Engineer: The target is a PRC-barrel domain-containing protein from a Euryarchaeota archaeon, possibly just one domain of it.

Target sequence: MPPITFSKDLLGRNVLDAASDVLGTLENIELDISTGHILSLCVKAAPDIDVEALPWPTGASGVVLVPLEAVEKVTSAIHLNV

Starting antibody Fv: VH: QVQLVQSGAEVKKPGSSVKVSCKASGGTFSRFVISWVRQAPGQGLEWMGWILASKGITNYAQKFQGRVIITADESSNTAYMELNSLKSEDTAVYYCAKPENSSGRSLLLALGKPLAIWGQGTMVTVSS VL: DIVLTQTPLSLPVSLGDQASISCRSSQSDLYYNPSKQLHWYLQKPGQSPKLLIYKASNRASGVPDRFSGSGSGTDFTLKISRVEAEDLGVYFCSQKNPLYEITFGAGTKLELK

Structure prediction before any mutation:
Amino acid sequence: MPPITFSKDLLGRNVLDAASDVLGTLENIELDISTGHILSLCVKAAPDIDVEALPWPTGASGVVLVPLEAVEKVTSAIHLNV
Amino acid sequence: QVQLVQSGAEVKKPGSSVKVSCKASGGTFSRFVISWVRQAPGQGLEWMGWILASKGITNYAQKFQGRVIITADESSNTAYMELNSLKSEDTAVYYCAKPENSSGRSLLLALGKPLAIWGQGTMVTVSS
Amino acid sequence: DIVLTQTPLSLPVSLGDQASISCRSSQSDLYYNPSKQLHWYLQKPGQSPKLLIYKASNRASGVPDRFSGSGSGTDFTLKISRVEAEDLGVYFCSQKNPLYEITFGAGTKLELK
């Protein structure tokens, strides 16, 4: 069986880039209601990260919308492939 | 100021491989993200992939997946692009290029910057 | 995949002319802002490409103010107010996707009539 988890168990996990540097923490997950597909991770960026320097859309107050295809694996942290 | 100096021109036969080097001077090589871009004669630019030098993390263009290997050697401050199973349409100038140095800690901040620093190019000719 | 369409592919000019080059990006989705990653490069004959404009409208260091970039969404324009001989060459737009994979336009050759 593929591994499964609940979205609430992911909230607050560190999001790490491919170099294992902390981008931020998972705050929410965005879905396409019409398809049920997960579209992006809403990541509250670490205080020293300028979200406007990232190529991804920004949400409110230091949040960046990380596309799902950027996720490589999920452990105790969420690991990006970039 | 960082400079990228590439290896010299090469003439190769179809079916062989080529390995182009890109030596960096200045800056902190372990933090560099280096892209490879090629240009066939009279044609446009074509991105092949990038590497994060410190960790050997790569991303390859789908067109070159399975044929290209990009590596980096921190001891010599040199990145390499190897292209296998060469065909005549692989005749091109091959460039290495990188963004401006990032003062930040994040790979993503480097990847988000344009390619500001370019090597001089390496002509690879594939002919029988 | 992003497709960048440049028009025209060839732009014959006289020195002193105004020149305008278009770059049209294929459809952006809700989770992508093309302006953040839309850049312009100039490749002069026999030289490596050089960064000219970054993030659609910002001139790179040392680029004369006769160069200006504009646009948003899917349509971007590079303008040269008065073409000089050193401006001749091929202009490329580029864009990175959300995974930092780079696409280049086919190029626009700015050349003398």
């Amino acid at each position: 069986m593929p591994p499964i988890t609940f979205s609430k168990d992911l909230l607050g996990r560190n999001v790490l880039d491919a170099a294992s540097d902390v981008l931020g923490t998972l705050e929410n997950i965005e879905l396409d209601i019409s398809t049920g597909h997960i579209l992006s991770l809403c990541v509250k960026a670490a205080p020293d990260i300028d979200v406007e320097a990232l190529p991804w859309p920004t949400g409110a107050s230091g949040v960046v919308l990380v596309p799902l295809e950027a996720v490589e694996k999920v452990t105790s942290a969420i690991h990006l492939n970039v | 100021q960082v400079q990228l100096v590439q290896s010299g021109a090469e003439v190769k036969k179809p079916g062989s491989s080529v390995k182009v080097s890109c030596k960096a001077s200045g800056g902190t090589f372990s933090r560099f993200v280096i892209s490879w871009v090629r240009q066939a004669p009279g044609q446009g630019l074509e991105w092949m992939g990038w590497i994060l030098a410190s960790k050997g993390i790569t991303n390859y263009a789908q067109k070159f997946q399975g044929r290209v290997i990009i590596t980096a050697d921190e001891s010599s401050n040199t990145a390499y692009m190897e292209l296998n199973s060469l065909k005549s349409e692989d005749t091109a100038v091959y460039y290495c290029a990188k963004p401006e140095n990032s003062s930040g800690r994040s790979l993503l901040l480097a990847l988000g910057k344009p390619l500001a620093i370019w090597g001089q190019g390496t002509m690879v000719t594939v002919s029988s | 995949d992003i497709v960048l369409t440049q028009t025209p592919l060839s732009l014959p000019v006289s020195l002193g002319d105004q020149a305008s080059i278009s770059c049209r990006s294929s459809q952006s989705d809700l989770y992508y802002n093309p302006s953040k990653q839309l850049h312009w490069y100039l490749q002069k004959p026999g030289q490596s490409p050089k960064l000219l404009i970054y993030k659609a409208s910002n001139r790179a260091s040392g680029v004369p103010d006769r160069f200006s970039g504009s646009g948003s969404g899917t349509d971007f324009t590079l303008k040269i107010s008065r073409v000089e001989a050193e401006d001749l060459g091929v202009y490329f737009c580029s864009q990175k996707n959300p995974l930092y994979e780079i696409t280049f336009g086919a190029g626009t050759k700015l050349e003398l009539k």

Where does the antibody sit?

Analyst: Mostly on loops, where the target's nonpolar Leu54, Pro55, Trp56 and Val82 lie among acidic residues such as Asp17 and Asp48. All structures and binding outcomes here are computed predictions, not measurements. Numbering is sequential along each chain, and antibody residues are marked VH or VL.

Engineer: The first round changes VH Gly56 to Ser and VL Tyr31 to Gly. What happens?

Analyst: The predicted effect is neutral. VH position 56, in CDR-H2, makes no lasting contact either way. In CDR-L1, VL Tyr31 is also unengaged, and glycine only grazes target Pro57. The parent sequence, meaning the best design so far, stays unchanged.

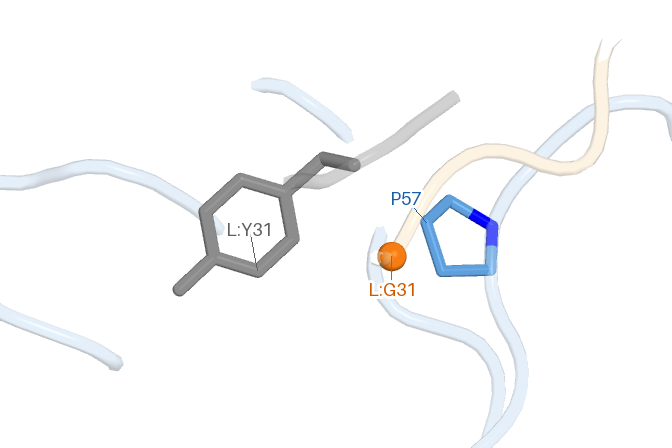
VL Tyr31 to Gly near target Pro57, with the old side chain gray, the new residue orange and the target blue. Here and below, any dashes link polar atoms that lie close in one sampled model; only those that persist from model to model count as bonds in the text.

Engineer: What about VH Arg105 to Asn with VL Lys96 to Leu?

Analyst: The predicted effect is positive, and both enter the parent sequence. In CDR-H3, VH Arg105 gives up a salt bridge to target Asp48 and a hydrogen bond to the Val22 backbone, and asparagine replaces neither. In CDR-L3, VL Leu96 rests against target Pro55, where lysine had no stable contact. That nonpolar contact may outweigh the losses, though neither mutation is tested alone.

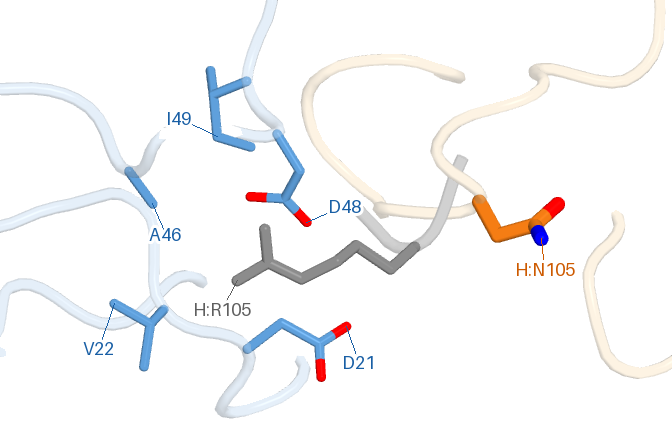
VH Arg105 to Asn, with target Val22 and Asp48.

Engineer: And VL Pro98 to Arg with VL Tyr100 to Phe, both in CDR-L3?

Analyst: This pair has a positive predicted effect and is kept. VL Arg98 preserves the backbone hydrogen bond to target Trp56, adding contact with Pro67 and a salt bridge to Glu69. VL Phe100 retains target Pro55, Trp56 and Val82 and also reaches Leu54. A ring without the hydroxyl plausibly suits this nonpolar patch.

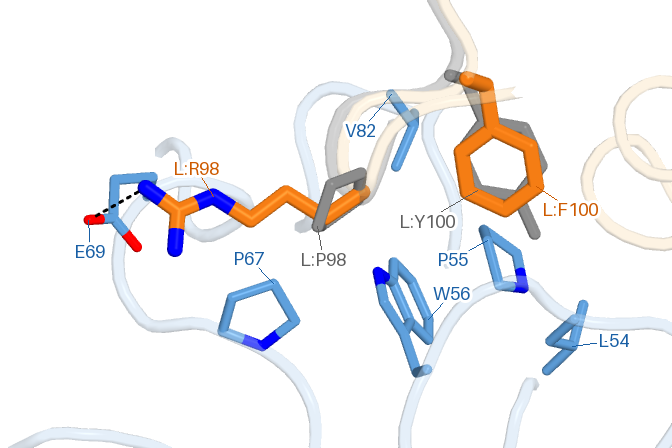
VL Pro98 to Arg and Tyr100 to Phe, with target Leu54, Trp56, Pro67 and Glu69.

Engineer: How do VH Ile57 to Thr and VL Gln37 to Ala fare?

Analyst: Their predicted effect is negative, so neither stays. In CDR-H2, isoleucine covers target Ala18 and Ala19, while threonine reaches only Ala18. In CDR-L1, alanine loses glutamine's hydrogen bond to the target Ala53 backbone and most of its contact with Pro55. Either shortened side chain could be responsible.

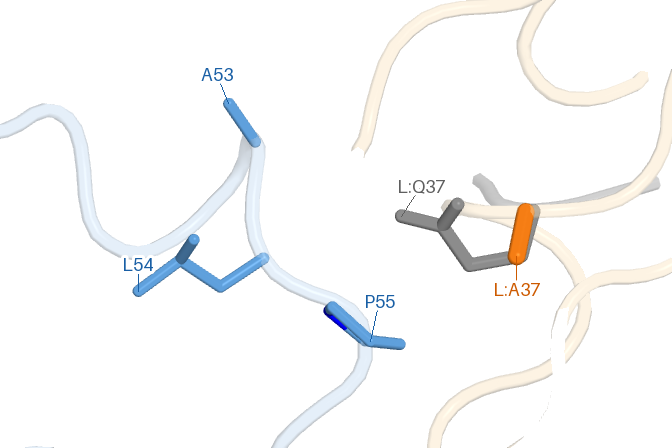
VL Gln37 to Ala beside target Ala53, Leu54 and Pro55.

Engineer: What follows from VL Asn97 to Glu and VL Phe100 to Val?

Analyst: A strongly negative predicted effect, and both are dropped. VL position 97 only brushes target Pro55 in either form. Valine keeps target Val82 but loses Leu54, Pro55 and Trp56, suggesting it is too small to span the patch. The added negative charge may also suit this acidic target poorly.

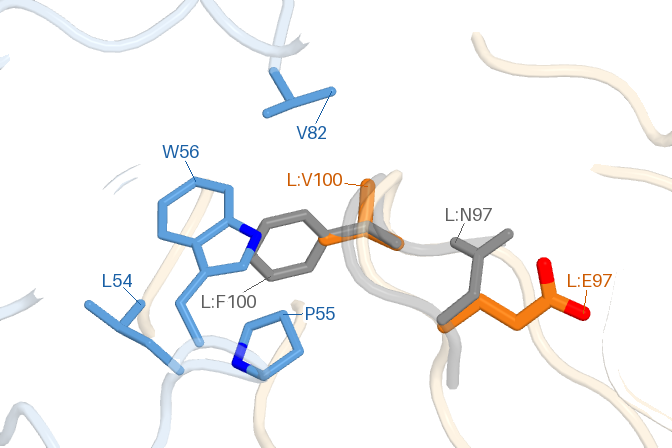
VL Asn97 to Glu and Phe100 to Val, with target Leu54, Pro55, Trp56 and Val82.

Engineer: What about VH Gly104 to Lys and VH Leu109 to Asn, in CDR-H3?

Analyst: The predicted effect is positive, and both join the parent sequence. VH Lys104 has no persistent contact, where glycine skimmed target Asp48. VH Asn109 keeps leucine's contact with target Ile49 and adds hydrogen bonds to the backbone of Asp48 and Asp50. Its amide seems to satisfy polar groups that leucine cannot.

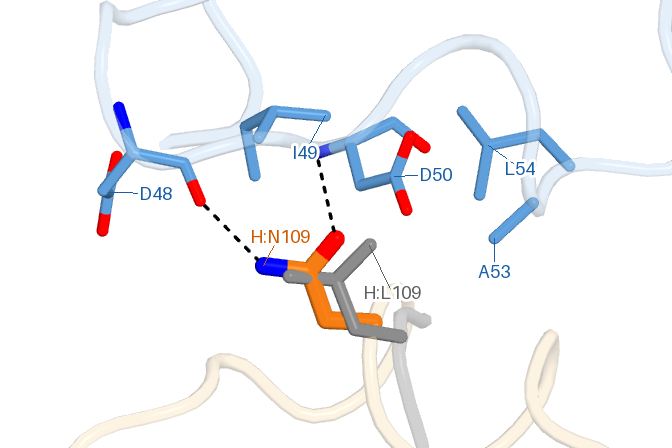
VH Leu109 to Asn, with target Asp48, Ile49 and Asp50.

Engineer: And VH Ser106 to Gly with VL Tyr31 to Phe?

Analyst: The prediction is neutral, so the parent sequence stands. Glycine loses most of serine's contact with target Asp21. VL Tyr31 now lies against target Glu30, whereas phenylalanine merely grazes Pro57. A salt bridge gained between VL Lys36 and target Glu52 may offset the losses.

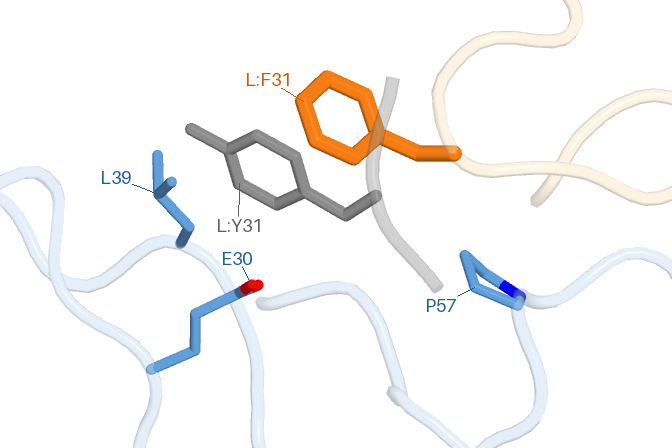
VL Tyr31 to Phe, with target Glu30 and Pro57.

Engineer: This round pairs VL Tyr32 to Phe with VL Leu96 to Pro. The result?

Analyst: A negative predicted effect, and neither is retained. In CDR-L1, phenylalanine trades faint contacts with target Thr58 and Gly59 for contact with Pro67. Proline largely gives up leucine's hold on target Pro55 and may constrain CDR-L3. The salt bridge from VL Lys55 to target Asp50 also disappears.

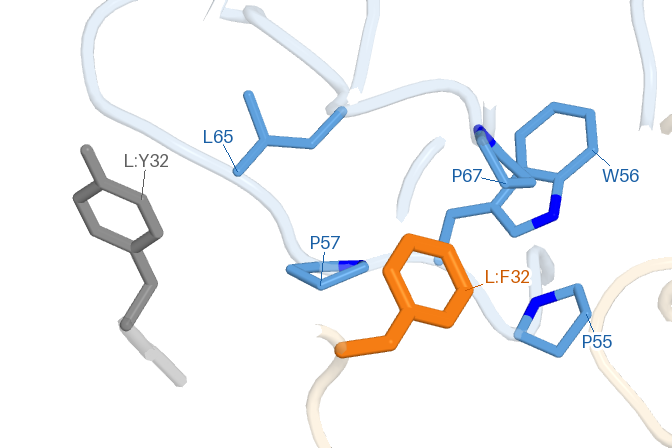
VL Tyr32 to Phe near target Pro55, Pro57 and Pro67.

Engineer: How about VH Leu107 to Arg with VL Lys55 to Glu?

Analyst: The predicted effect is strongly negative, and the pair is discarded. VH Leu107 lies across target Asp17, Ala18 and Ala19, with its backbone hydrogen-bonded to Asp17. Arginine keeps only Ala19 of these, though it forms a salt bridge with target Asp21. In CDR-L2, glutamate loses lysine's contact with target Ala53 and its salt bridge to Asp50, which probably repels the new charge.

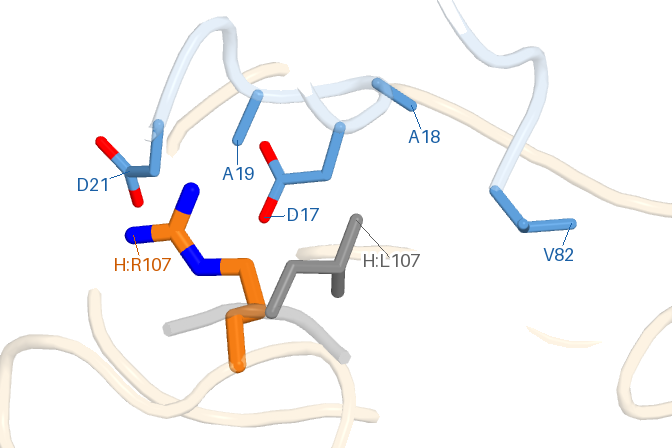
VH Leu107 to Arg, with target Asp17, Ala18, Ala19 and Asp21.

Engineer: What do VH Ser106 to Lys and VL Leu99 to His do?

Analyst: Their predicted effect is neutral, and neither is adopted. Lysine keeps target Asp21, adding a salt bridge to Asp48 and a hydrogen bond to the Val22 backbone. In CDR-L3, leucine touches target Glu69 and Ala70, while histidine hydrogen-bonds to Glu69 and leaves Ala70. Meanwhile VH Leu107 loses target Asp17 and VH Leu108 loses target Trp56, so gains and losses may cancel.

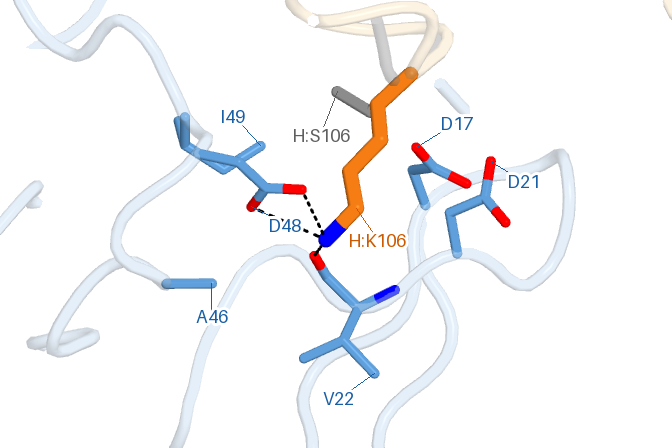
VH Ser106 to Lys, with target Asp21, Val22 and Asp48.

Engineer: And VH Asn109 to Ser with VL Asn33 to Asp?

Analyst: The predicted effect comes out negative, leaving the parent sequence unchanged. Serine loses all of asparagine's contacts with target Asp48, Ile49 and Asp50, perhaps for lack of reach. In CDR-L1, aspartate loses the main-chain hydrogen bond between VL Asn33 and target Thr58, which suggests a shifted loop.

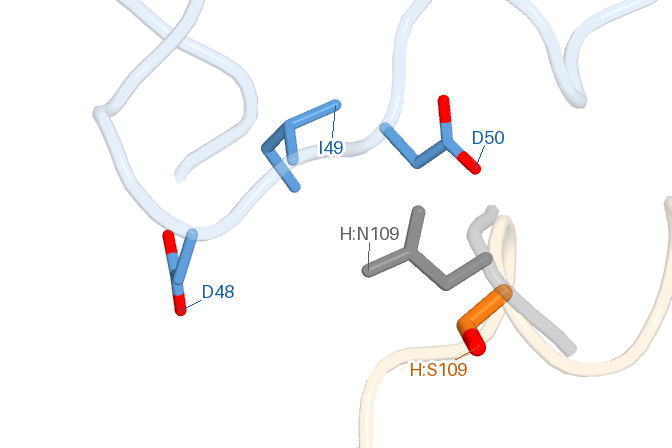
VH Asn109 to Ser beside target Asp48, Ile49 and Asp50.

Engineer: What about VH Ile57 to Pro and VH Gly112 to Arg?

Analyst: These have a negative predicted effect and are set aside. Proline keeps target Ala18 but loses Ala19, as threonine did. In CDR-H3, arginine settles against target Ala53, which glycine hardly reached, but VH Asn109 loses its hydrogen bond to target Asp48. The extra bulk may disturb that loop.

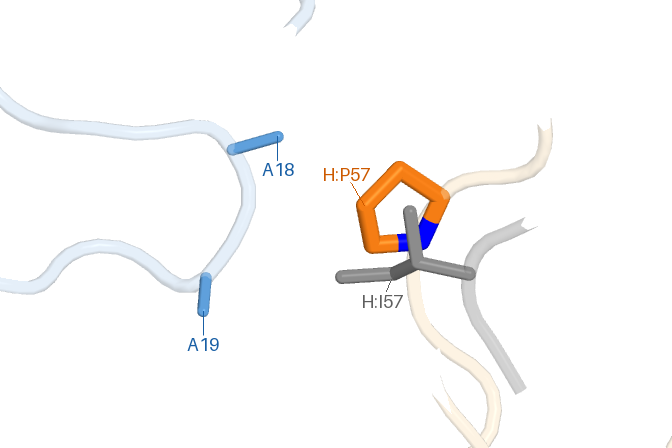
VH Ile57 to Pro, with target Ala18 and Ala19.

Engineer: How does VH Asn109 to Thr with VL Arg98 to Phe compare?

Analyst: The predicted effect is negative, so both are dropped. Threonine touches target Ala53 instead of Ile49 and loses the hydrogen bonds to Asp48 and Asp50. Phenylalanine keeps the backbone bond to target Trp56 and contact with Pro67, but sets an uncharged ring against Glu69. Both positions may prefer their previous polar groups.

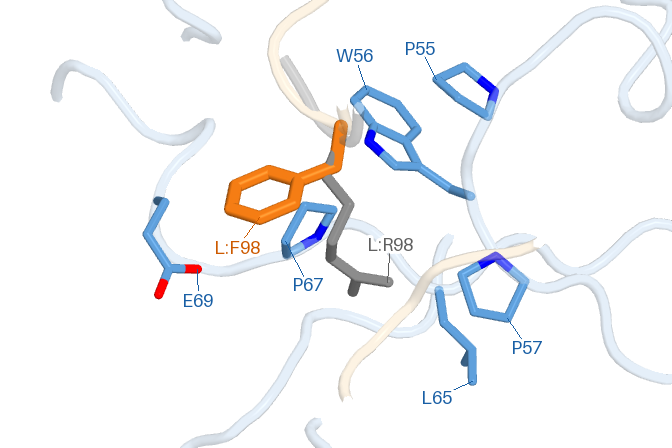
VL Arg98 to Phe, with target Trp56, Pro67 and Glu69.

Engineer: And VH Leu107 to Arg, now with VL Tyr32 to Trp?

Analyst: The prediction is strongly negative, and neither is kept. Arginine gains a salt bridge to target Asp17 and a hydrogen bond to the Val82 backbone, but loses Ala18 and the backbone bond to Asp17. Tryptophan meets target Pro55 instead of skimming Thr58 and Gly59. Both rounds with VH Arg107 fall sharply, suggesting that leucine's fit matters more than charge pairing, although each includes another mutation.

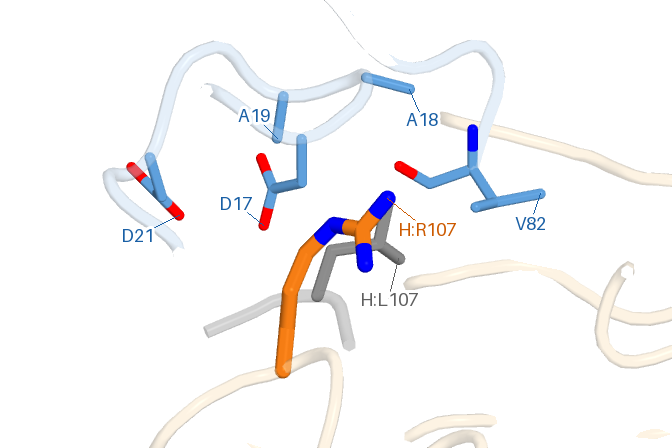
VH Leu107 to Arg, with target Asp17, Ala18, Ala19 and Val82.

Engineer: What comes of VL Asn33 to Asp with VL Phe100 to Tyr?

Analyst: A strongly negative predicted effect, so the parent sequence holds. Aspartate again loses the bond to target Thr58. Tyrosine keeps target Pro55, Trp56 and Val82 but loses Leu54, and VH Leu107 loses its bond to target Asp17 and contact with Ala18. The hydroxyl may fit poorly, but its share of the decline is unclear.

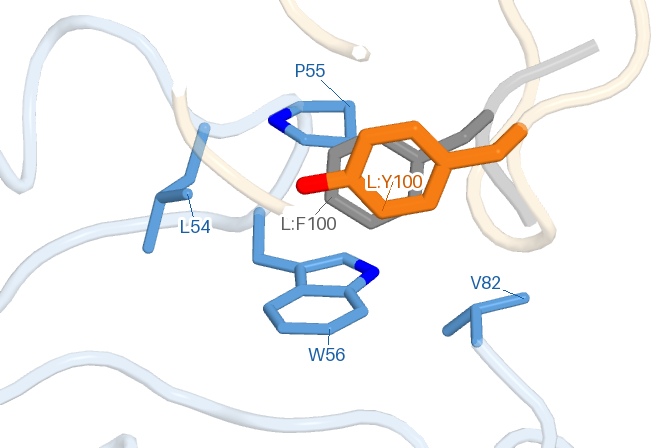
VL Phe100 to Tyr among target Leu54, Pro55, Trp56 and Val82.

Engineer: How about VL Tyr32 to Phe with VL Arg98 to Phe?

Analyst: Together their predicted effect is negative, and neither carries forward. VL Phe32 moves from the edge of target Thr58 and Gly59 onto Pro55. VL Phe98 keeps the backbone bond to target Trp56 and again meets Glu69 without a complementary charge. That may contribute, as may the lost salt bridge from VL Lys55 to target Asp50.

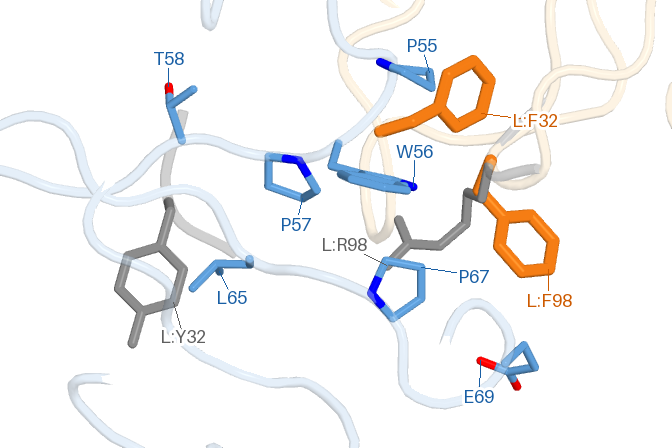
VL Tyr32 to Phe and Arg98 to Phe, with target Pro55, Trp56, Pro67 and Glu69.

Engineer: And VH Leu108 to Ile with VL Leu99 to Arg?

Analyst: The predicted effect is positive, and both are kept. In CDR-H3, isoleucine retains target Asp17, Leu23 and Trp56, gives up Val82 and gains a backbone hydrogen bond to Asp17. Its branching may help position the main chain. Arginine only brushes target Glu69 and Val82, where leucine rested on Glu69 and Ala70, so its contacts explain no gain.

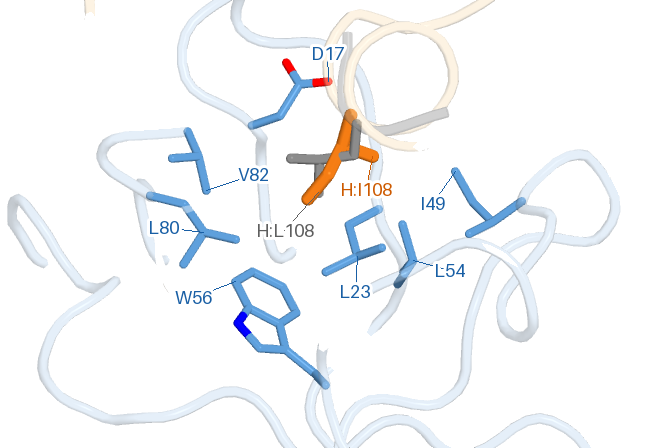
VH Leu108 to Ile, with target Asp17, Leu23, Trp56 and Val82.

Engineer: Which design is best overall?

Analyst: That one, which is predicted to be far better than the start. It carries VH Lys104, Asn105, Ile108 and Asn109, with VL Leu96, Arg98, Arg99 and Phe100.

Final design: VH: QVQLVQSGAEVKKPGSSVKVSCKASGGTFSRFVISWVRQAPGQGLEWMGWILASKGITNYAQKFQGRVIITADESSNTAYMELNSLKSEDTAVYYCAKPENSSKNSLINALGKPLAIWGQGTMVTVSS VL: DIVLTQTPLSLPVSLGDQASISCRSSQSDLYYNPSKQLHWYLQKPGQSPKLLIYKASNRASGVPDRFSGSGSGTDFTLKISRVEAEDLGVYFCSQLNRRFEITFGAGTKLELK

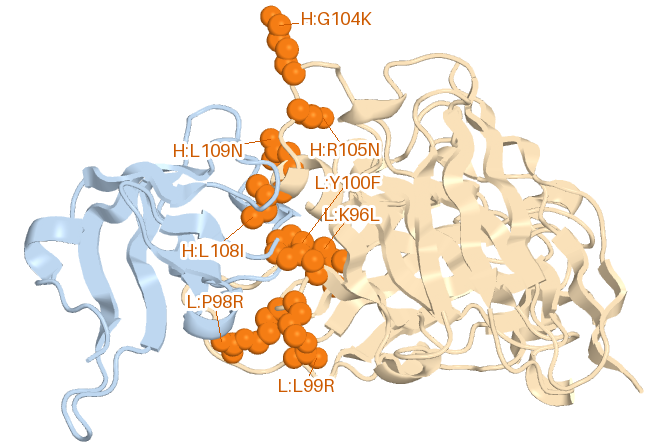
The final complex, with the target pale blue, the binder pale orange and side chains that differ from the start as orange spheres.

Engineer: So what does this target want from a binder?

Analyst: Since the mutations come in pairs, single-position preferences are inferences. The predictions favor a nonpolar center, with VL Phe100 across target Leu54, Pro55, Trp56 and Val82, VL Leu96 on target Pro55, and VH Ile108 against target Leu23 and Trp56. They also favor aliphatic VH Leu107 and Ile57 by target Ala18 and Ala19.

Around that center, they favor well-placed polar groups: VH Asn109 at the backbone of target Asp48 and Asp50, VL Asn33 at target Thr58, and positive VL Lys55 and Arg98 facing target Asp50 and Glu69. VH positions 56 and 106 and VL position 31 appear more tolerant.

The predictions disfavor designs with arginine at VH 107, serine or threonine at VH 109, valine or tyrosine at VL 100, phenylalanine at VL 98, or new acidic residues in the VL loops. An extra salt bridge appears to offer little when it comes at the cost of existing packing and backbone hydrogen bonds.